Researcher: A cysteine lies exposed on a helix of our target, a NUDIX hydrolase from Alicyclobacillus, amid hydrophobic and charged side chains. The binder is a 90-residue helical minibinder.

The target sequence is: MKTPSGESWIQQIESRLAPRRPGIITQCADTRVSAVLVPLVQAEEGEWGLLFERRAASLRRHSGEVAFPGGHFESADGDLRTTALRETCEELQTPVTNLQILADLDVLATWSGLLVHPFLGRIHDLEQVTPSPSEVAEVFWVSLQRLFTLDPKVYDLQLTPVPSDDFPFHWISGGRQHRWRKMVARQLFYEVDGQIIWGMTARILEHTLQLLKAFPQS

The starting binder is: MPRRFDADDRAEFARLAERLDALVARLRAGERSEATLREAMDATLRLTRFIERHRQRSGLDPADRERFAEYFFEIIRLRRRLRKLLERRR

Backbone model:
């Protein structure tokens, strides 16, 4: 038999696609995925806080910005937890056994098509951390108690579509008078110890702090 | 609470590491068939799963931790090479 029956074809589809886990598709030209570790560190007196890094000035993108350790997914990682661990090990020159993942946090989907997968984690021993100068200018720790007291400033960034020169307006209702949906991206700015935390890092920080409020210290 | 890392776990790690090391030796000796490359890829996956399952357990001594850290990066580097070799064969 050369061609399966219509029902046989449907059964093949079901058997192969039903166990599939859904992914995410975006409307962006390139969909890229990254992972970050949001690292809790316990101070000597028992207080918990978060470790941040400031990116080295020599980096091509986001140089000098405050970030959590992390980077882009590579297929050799196999999964995004491994991406977060690998990038943190590389940037902080620390063994993987010094890192613990506690939970998968909510995925940040940006308007540029970047998907950032944050992982709440723990660094066991800061003495095993030696920031790589080519990637990290410095690290700094801020207690959760202080982070919870921060009042970030909020600013709006308006997003306006700019169609290409060859955009086929004659195929859409309204033509050149098409009413694009207005889009506003909220930007949070945290200031702490002379550092500015904004952009994706601030959004992940805000989300993390909201989750952690359910677990008061002491 | 995860149970302690014990002698049986250490023996299983040794078996997984030995399998990977043997495949690496075959690759270095020039055995680059698609079957060998995919077998090496599978070995890296099994060892990655083992390290992730056990790396936070009590009972790991310093030598265990050192081996985990070494293999963690070895596996990633090897997978980078294996993917390139498999892509060139298509």

How do they meet?

Modeller: Every structure and binding effect here is computed, not measured. On the binder's third helix, Phe73 rests against that cysteine, Cys89, while Phe72 lies across target Thr82, Leu85, Arg86 and Val96. The binder's second helix and following loop also make contact. Each step starts from the best design so far, the parent sequence.

Researcher: What is your best estimate of whether Q56N with A69N strengthens, weakens or preserves binding?

Modeller: Strengthens it greatly, by this estimate. In the binder's loop, Asn56 keeps glutamine's contacts with target Gln100 and the Leu99 backbone, but loses a hydrogen bond to His124. On the third helix, Ala69 only grazes the target, whereas Asn69 sits against Pro95 and hydrogen-bonds to the Val96 backbone. An amide reaching exposed backbone plausibly explains the gain, though neither substitution is tested alone. Both carry forward.

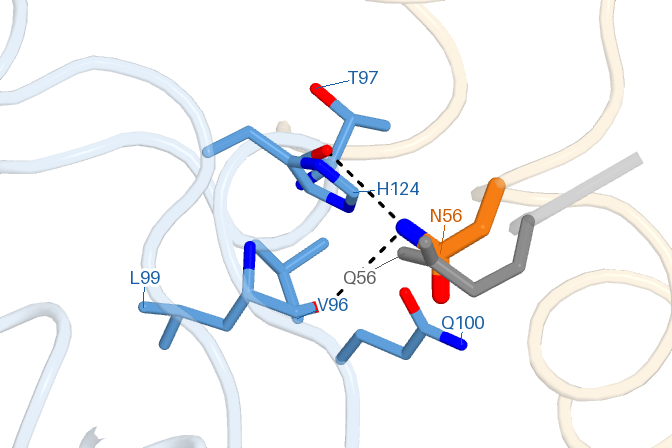
Q56N with target Val96, Thr97, Leu99, Gln100 and His124, showing the old side chain in gray, the new in orange and target residues in blue. Each close-up shows one of several predicted models, with close polar atoms joined by dashes; the text follows the consensus of the predictions, so the two can differ.

Researcher: Does the F73Y variant gain or lose affinity compared with the parent sequence?

Modeller: It loses a great deal of predicted affinity. Binder Phe73 contacts target Cys89, but with tyrosine no reliable bound arrangement emerges. The added hydroxyl may be hard to accommodate, though there are no contacts to confirm that. Phenylalanine stays.

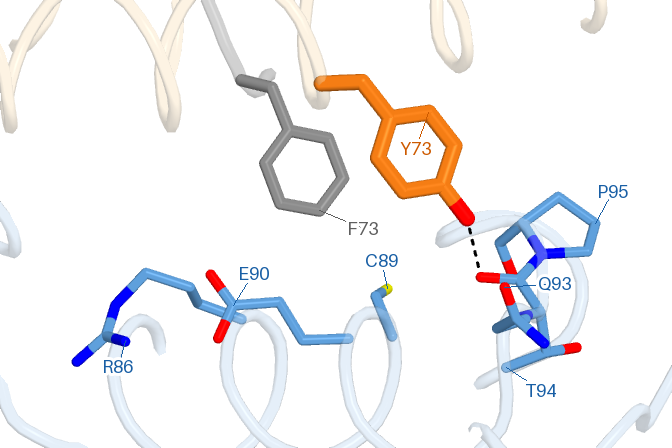
F73Y with target Arg86, Cys89, Glu90 and Pro95.

Researcher: Could R55M, on the second helix, boost binding?

Modeller: Yes, it is predicted to. Binder Arg55 touches target Val96 and hydrogen-bonds to the Leu99 backbone. Methionine gives up that bond but lies against both Leu85 and Val96, suggesting that a flexible, nonpolar chain suits this patch. Binder Glu52 also gains contacts with target Thr82 and Leu85, and binder Asn56 bonds to His124. R55M is kept.

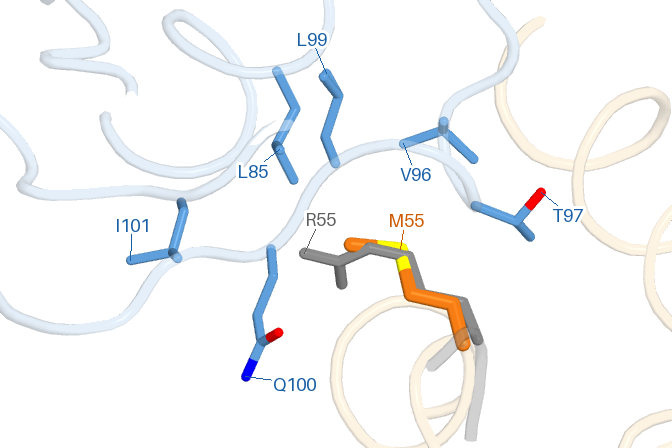
R55M with target Leu85, Val96, Thr97 and Leu99.

Researcher: Would you estimate that F5Y, S33T and R83L together strengthen, weaken or preserve binding?

Modeller: Strengthen it, by this estimate. On the third helix, binder Arg83 hydrogen-bonds to target Ser75, and leucine trades that bond for packing across Ser75 and Ala76. Binder loop positions 5 and 33 make no lasting contact before or after, so Leu83 is the likeliest contributor, although its effect is not isolated. All three join the parent sequence.

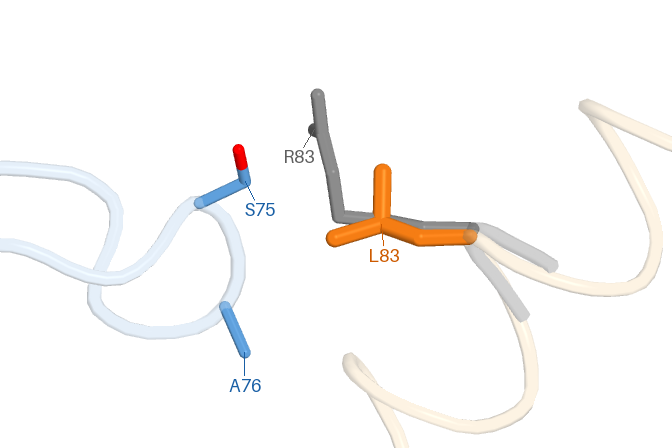
R83L with target Ser75 and Ala76.

Researcher: Does D64E gain or lose affinity?

Modeller: Neither; predicted affinity is about the same. Neither acid at this third-helix position holds on to the target. Binder Met55 gains a contact with target Thr97, while binder Asn69 loses the packing and hydrogen bonds it makes with Thr97 in the current parent sequence, so those may be dispensable. Asp64 stays.

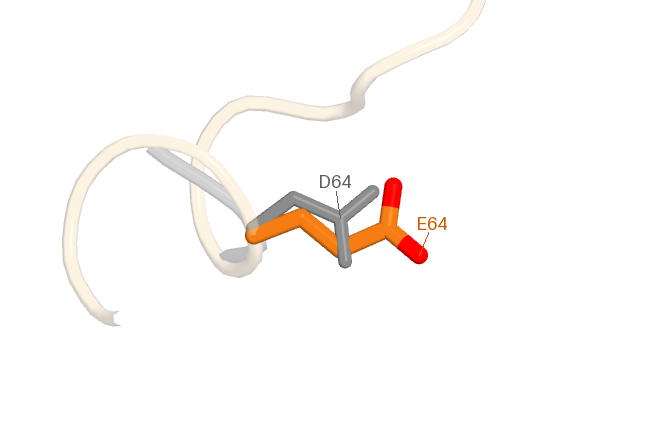
D64E, with no target residue near enough to draw.

Researcher: Could R4P with R65L boost binding?

Modeller: No, binding is expected to stay level. Binder position 4 sits in a loop and makes no steady contact either way. On the third helix, Arg65 brushes target Thr97 and leucine settles against it, without evident benefit. Neither substitution is kept.

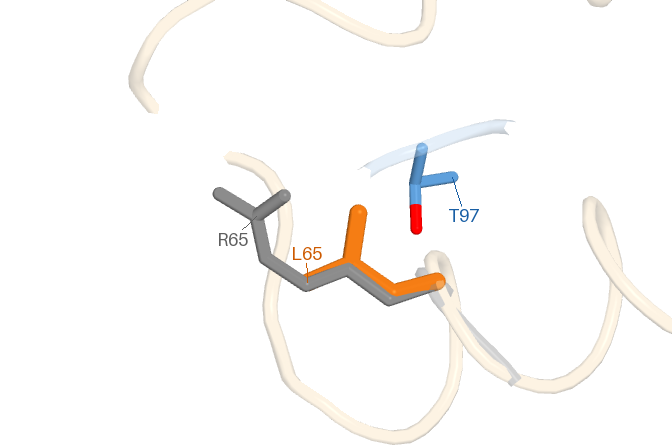
R65L with target Thr97.

Researcher: What is your estimate for V24Q, E52I and R81E: stronger, weaker or unchanged binding?

Modeller: Weaker, by this estimate. On the second helix, Ile52 keeps the contact with target Leu85 and removes a like charge near Asp79, but forfeits glutamate's hydrogen bond to Thr82. Binder Asn69 also lets go of target Thr97. The Thr82 bond may be worth more than the repulsion costs, although binder helix positions 24 and 81, both off the interface, could act indirectly. The parent sequence stands.

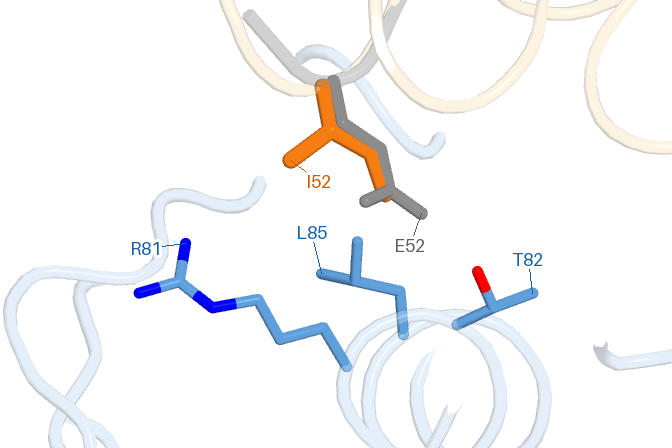
E52I with target Arg81, Thr82 and Leu85.

Researcher: Does a variant with M55Y, R65N and N69F gain or lose affinity?

Modeller: It is predicted to lose heavily. The binder can no longer be placed on the target with confidence. Aromatic rings may crowd the spaces that binder Met55 and Asn69 occupy, and phenylalanine cannot replace the amide's hydrogen bonds, but the blame cannot be divided among the three substitutions. All are dropped.

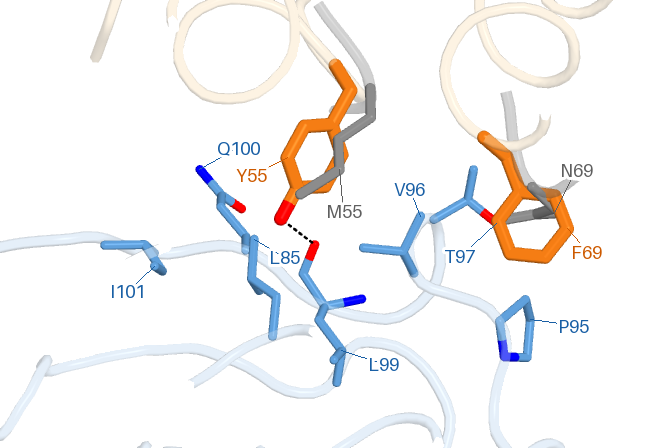
M55Y and N69F with target Leu85, Pro95, Val96 and Thr97.

Researcher: Could R65L with L85T improve binding?

Modeller: No, modelled binding stays level. Binder Leu65 again meets target Thr97, as does binder Met55. The binder's own position 85, on the third helix, has no stable target contact as leucine or threonine. The parent sequence is unchanged.

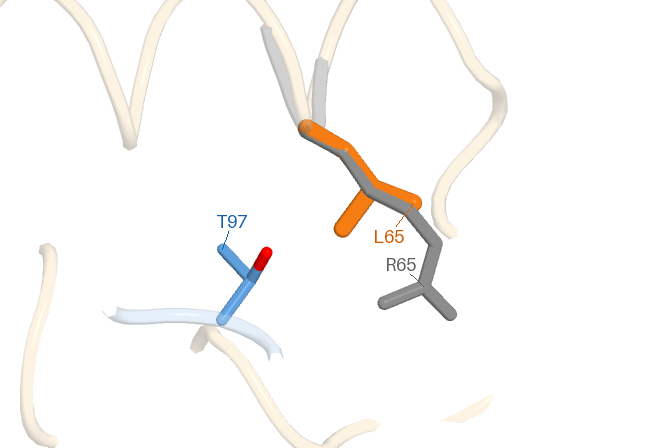
R65L beside target Thr97.

Researcher: Would you expect I76G to strengthen, weaken or preserve binding?

Modeller: Weaken it sharply, by this estimate. Binder Ile76 leans on target Arg86, whereas glycine only skims target Ala76. Binder Phe72 also loses its packing against Leu85, and Asn69 its packing against Thr97, though Met55 picks up Thr97. Glycine probably leaves a gap and may loosen the third helix. Isoleucine stays.

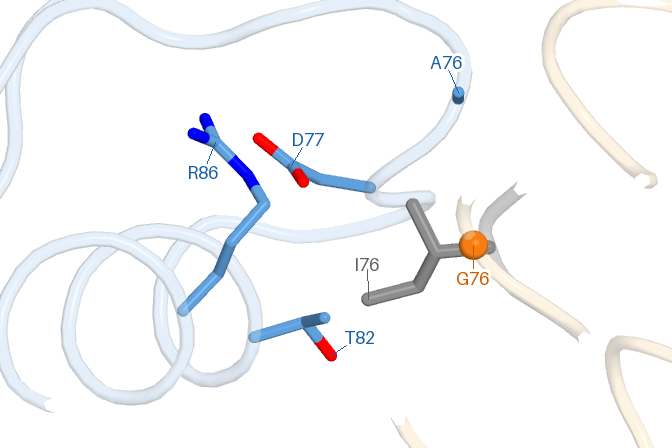
I76G with target Ala76, Asp77, Thr82 and Arg86.

Researcher: Does A7D with R88A gain or lose affinity against the parent sequence?

Modeller: Neither; computed affinity is conserved. These positions, on the binder's first and third helices, have no persistent target contact before or after, which fits the result. Neither substitution carries forward.

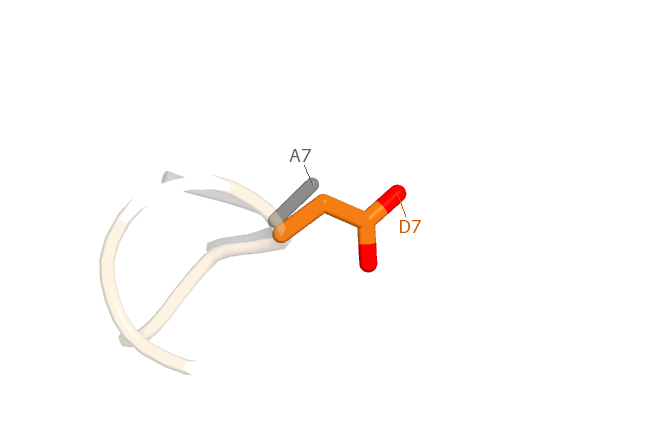
A7D, with no target residue close enough to show.

Researcher: Could N69T with F73N boost binding?

Modeller: No, it is predicted to reduce binding severely. Binder Thr69 still touches target Pro95 but lacks asparagine's hydrogen bonds to Val96 and Thr97. Binder Asn73 loses the ring's contact with Cys89. Both replacements appear too short to do the same work, and either could drive the loss. Both are discarded.

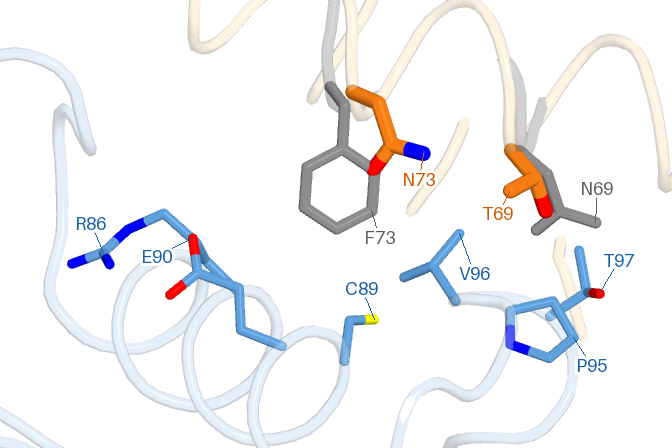
N69T and F73N with target Cys89, Pro95, Val96 and Thr97.

Researcher: What is your best estimate of the effect of E52V with N69R on binding?

Modeller: Much weaker, by this estimate. Binder Val52 retains target Leu85 but, like isoleucine, cannot hydrogen-bond to Thr82. Binder Arg69 still touches Pro95 and bonds to Thr97, yet loses the bonds to the Val96 and Thr97 backbone. A new contact from binder Leu45 to target Gly78 does not compensate. Lost hydrogen bonds at either position may be responsible, and the parent sequence stands.

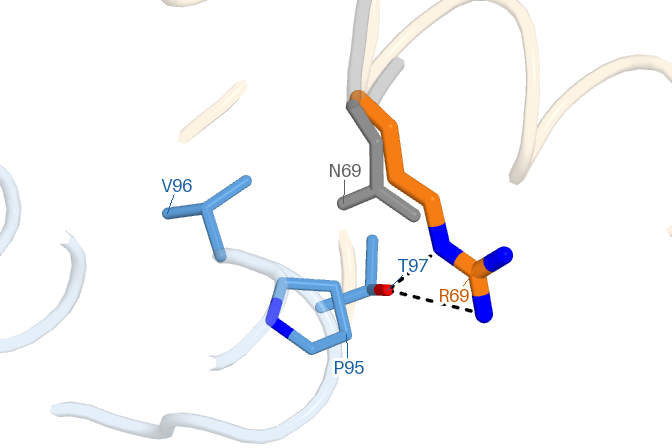
N69R with target Pro95, Val96 and Thr97.

Researcher: Do D8A, R65L and E66R together gain or lose affinity?

Modeller: Neither; affinity is predicted to hold. Binder Leu65 once more rests on target Thr97, while position 8 on the first helix and 66 on the third remain out of steady contact. No combination containing R65L shows a gain, so that extra packing seems to matter little. None is kept.

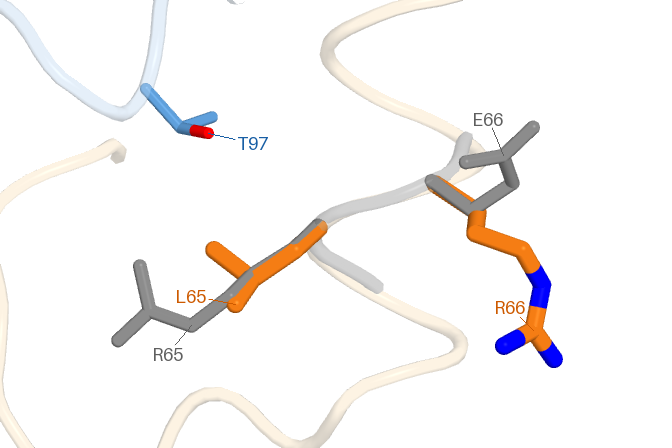
R65L and E66R with target Thr97.

Researcher: Could M55L with R80H boost binding?

Modeller: No, predicted binding falls steeply. Binder Leu55 touches target Val96 and Thr97 but no longer reaches Leu85. On the third helix, His80 escapes a like charge near target Arg86, but loses arginine's salt bridge to Glu74 and scarcely reaches Ala76. New contacts elsewhere, including binder Arg79 with the target's Asp77 backbone, do not offset this. Either substitution could be responsible, and both are dropped.

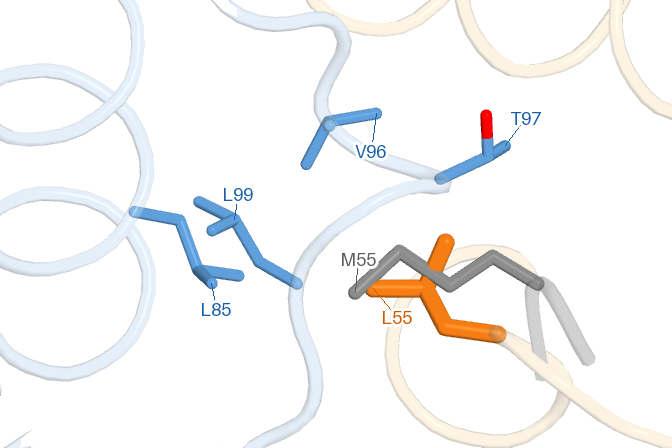
M55L with target Leu85, Val96, Thr97 and Leu99.

Researcher: Which design comes out best overall?

Modeller: The one carrying F5Y, S33T, R55M, Q56N, A69N and R83L. It is predicted to bind far better than the start, with a confidently modelled interface.

Its sequence is: MPRRYDADDRAEFARLAERLDALVARLRAGERTEATLREAMDATLRLTRFIERHMNRSGLDPADRERFNEYFFEIIRLRRRLLKLLERRR

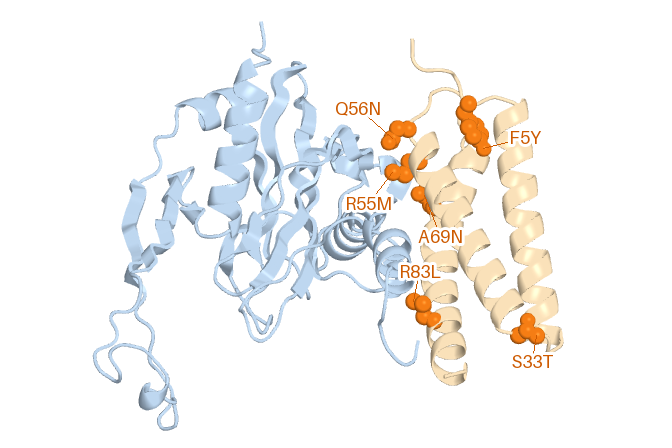
The whole final complex, with the target in pale blue, the binder in pale orange and side chains that differ from the start as orange spheres.

Researcher: What does this target want from a binder?

Modeller: The predictions favor a hydrophobic center: binder Met55 spanning target Leu85 and Val96, Phe72 on the same patch, Phe73 against Cys89 and Ile76 against Arg86. At the edge, binder Leu83 appears to suit target Ser75 and Ala76.

Around that center they favor polar side chains with definite partners. The short amides of binder Asn56 and Asn69 reach the target backbone at Leu99 and Val96, respectively. Binder Glu52 bonds to Thr82, and binder Arg80 pairs with Glu74. Binder Arg49 with target Asp79 and binder Arg79 with the Ala76 backbone complete the rim, though no step tests them.

The predictions argue most directly against tyrosine at binder position 73 and glycine at 76. Less certainly, because the substitutions come in groups, they disfavor branched nonpolar residues at 52, leucine or tyrosine at 55, threonine, arginine or phenylalanine at 69, asparagine at 73 and histidine at 80.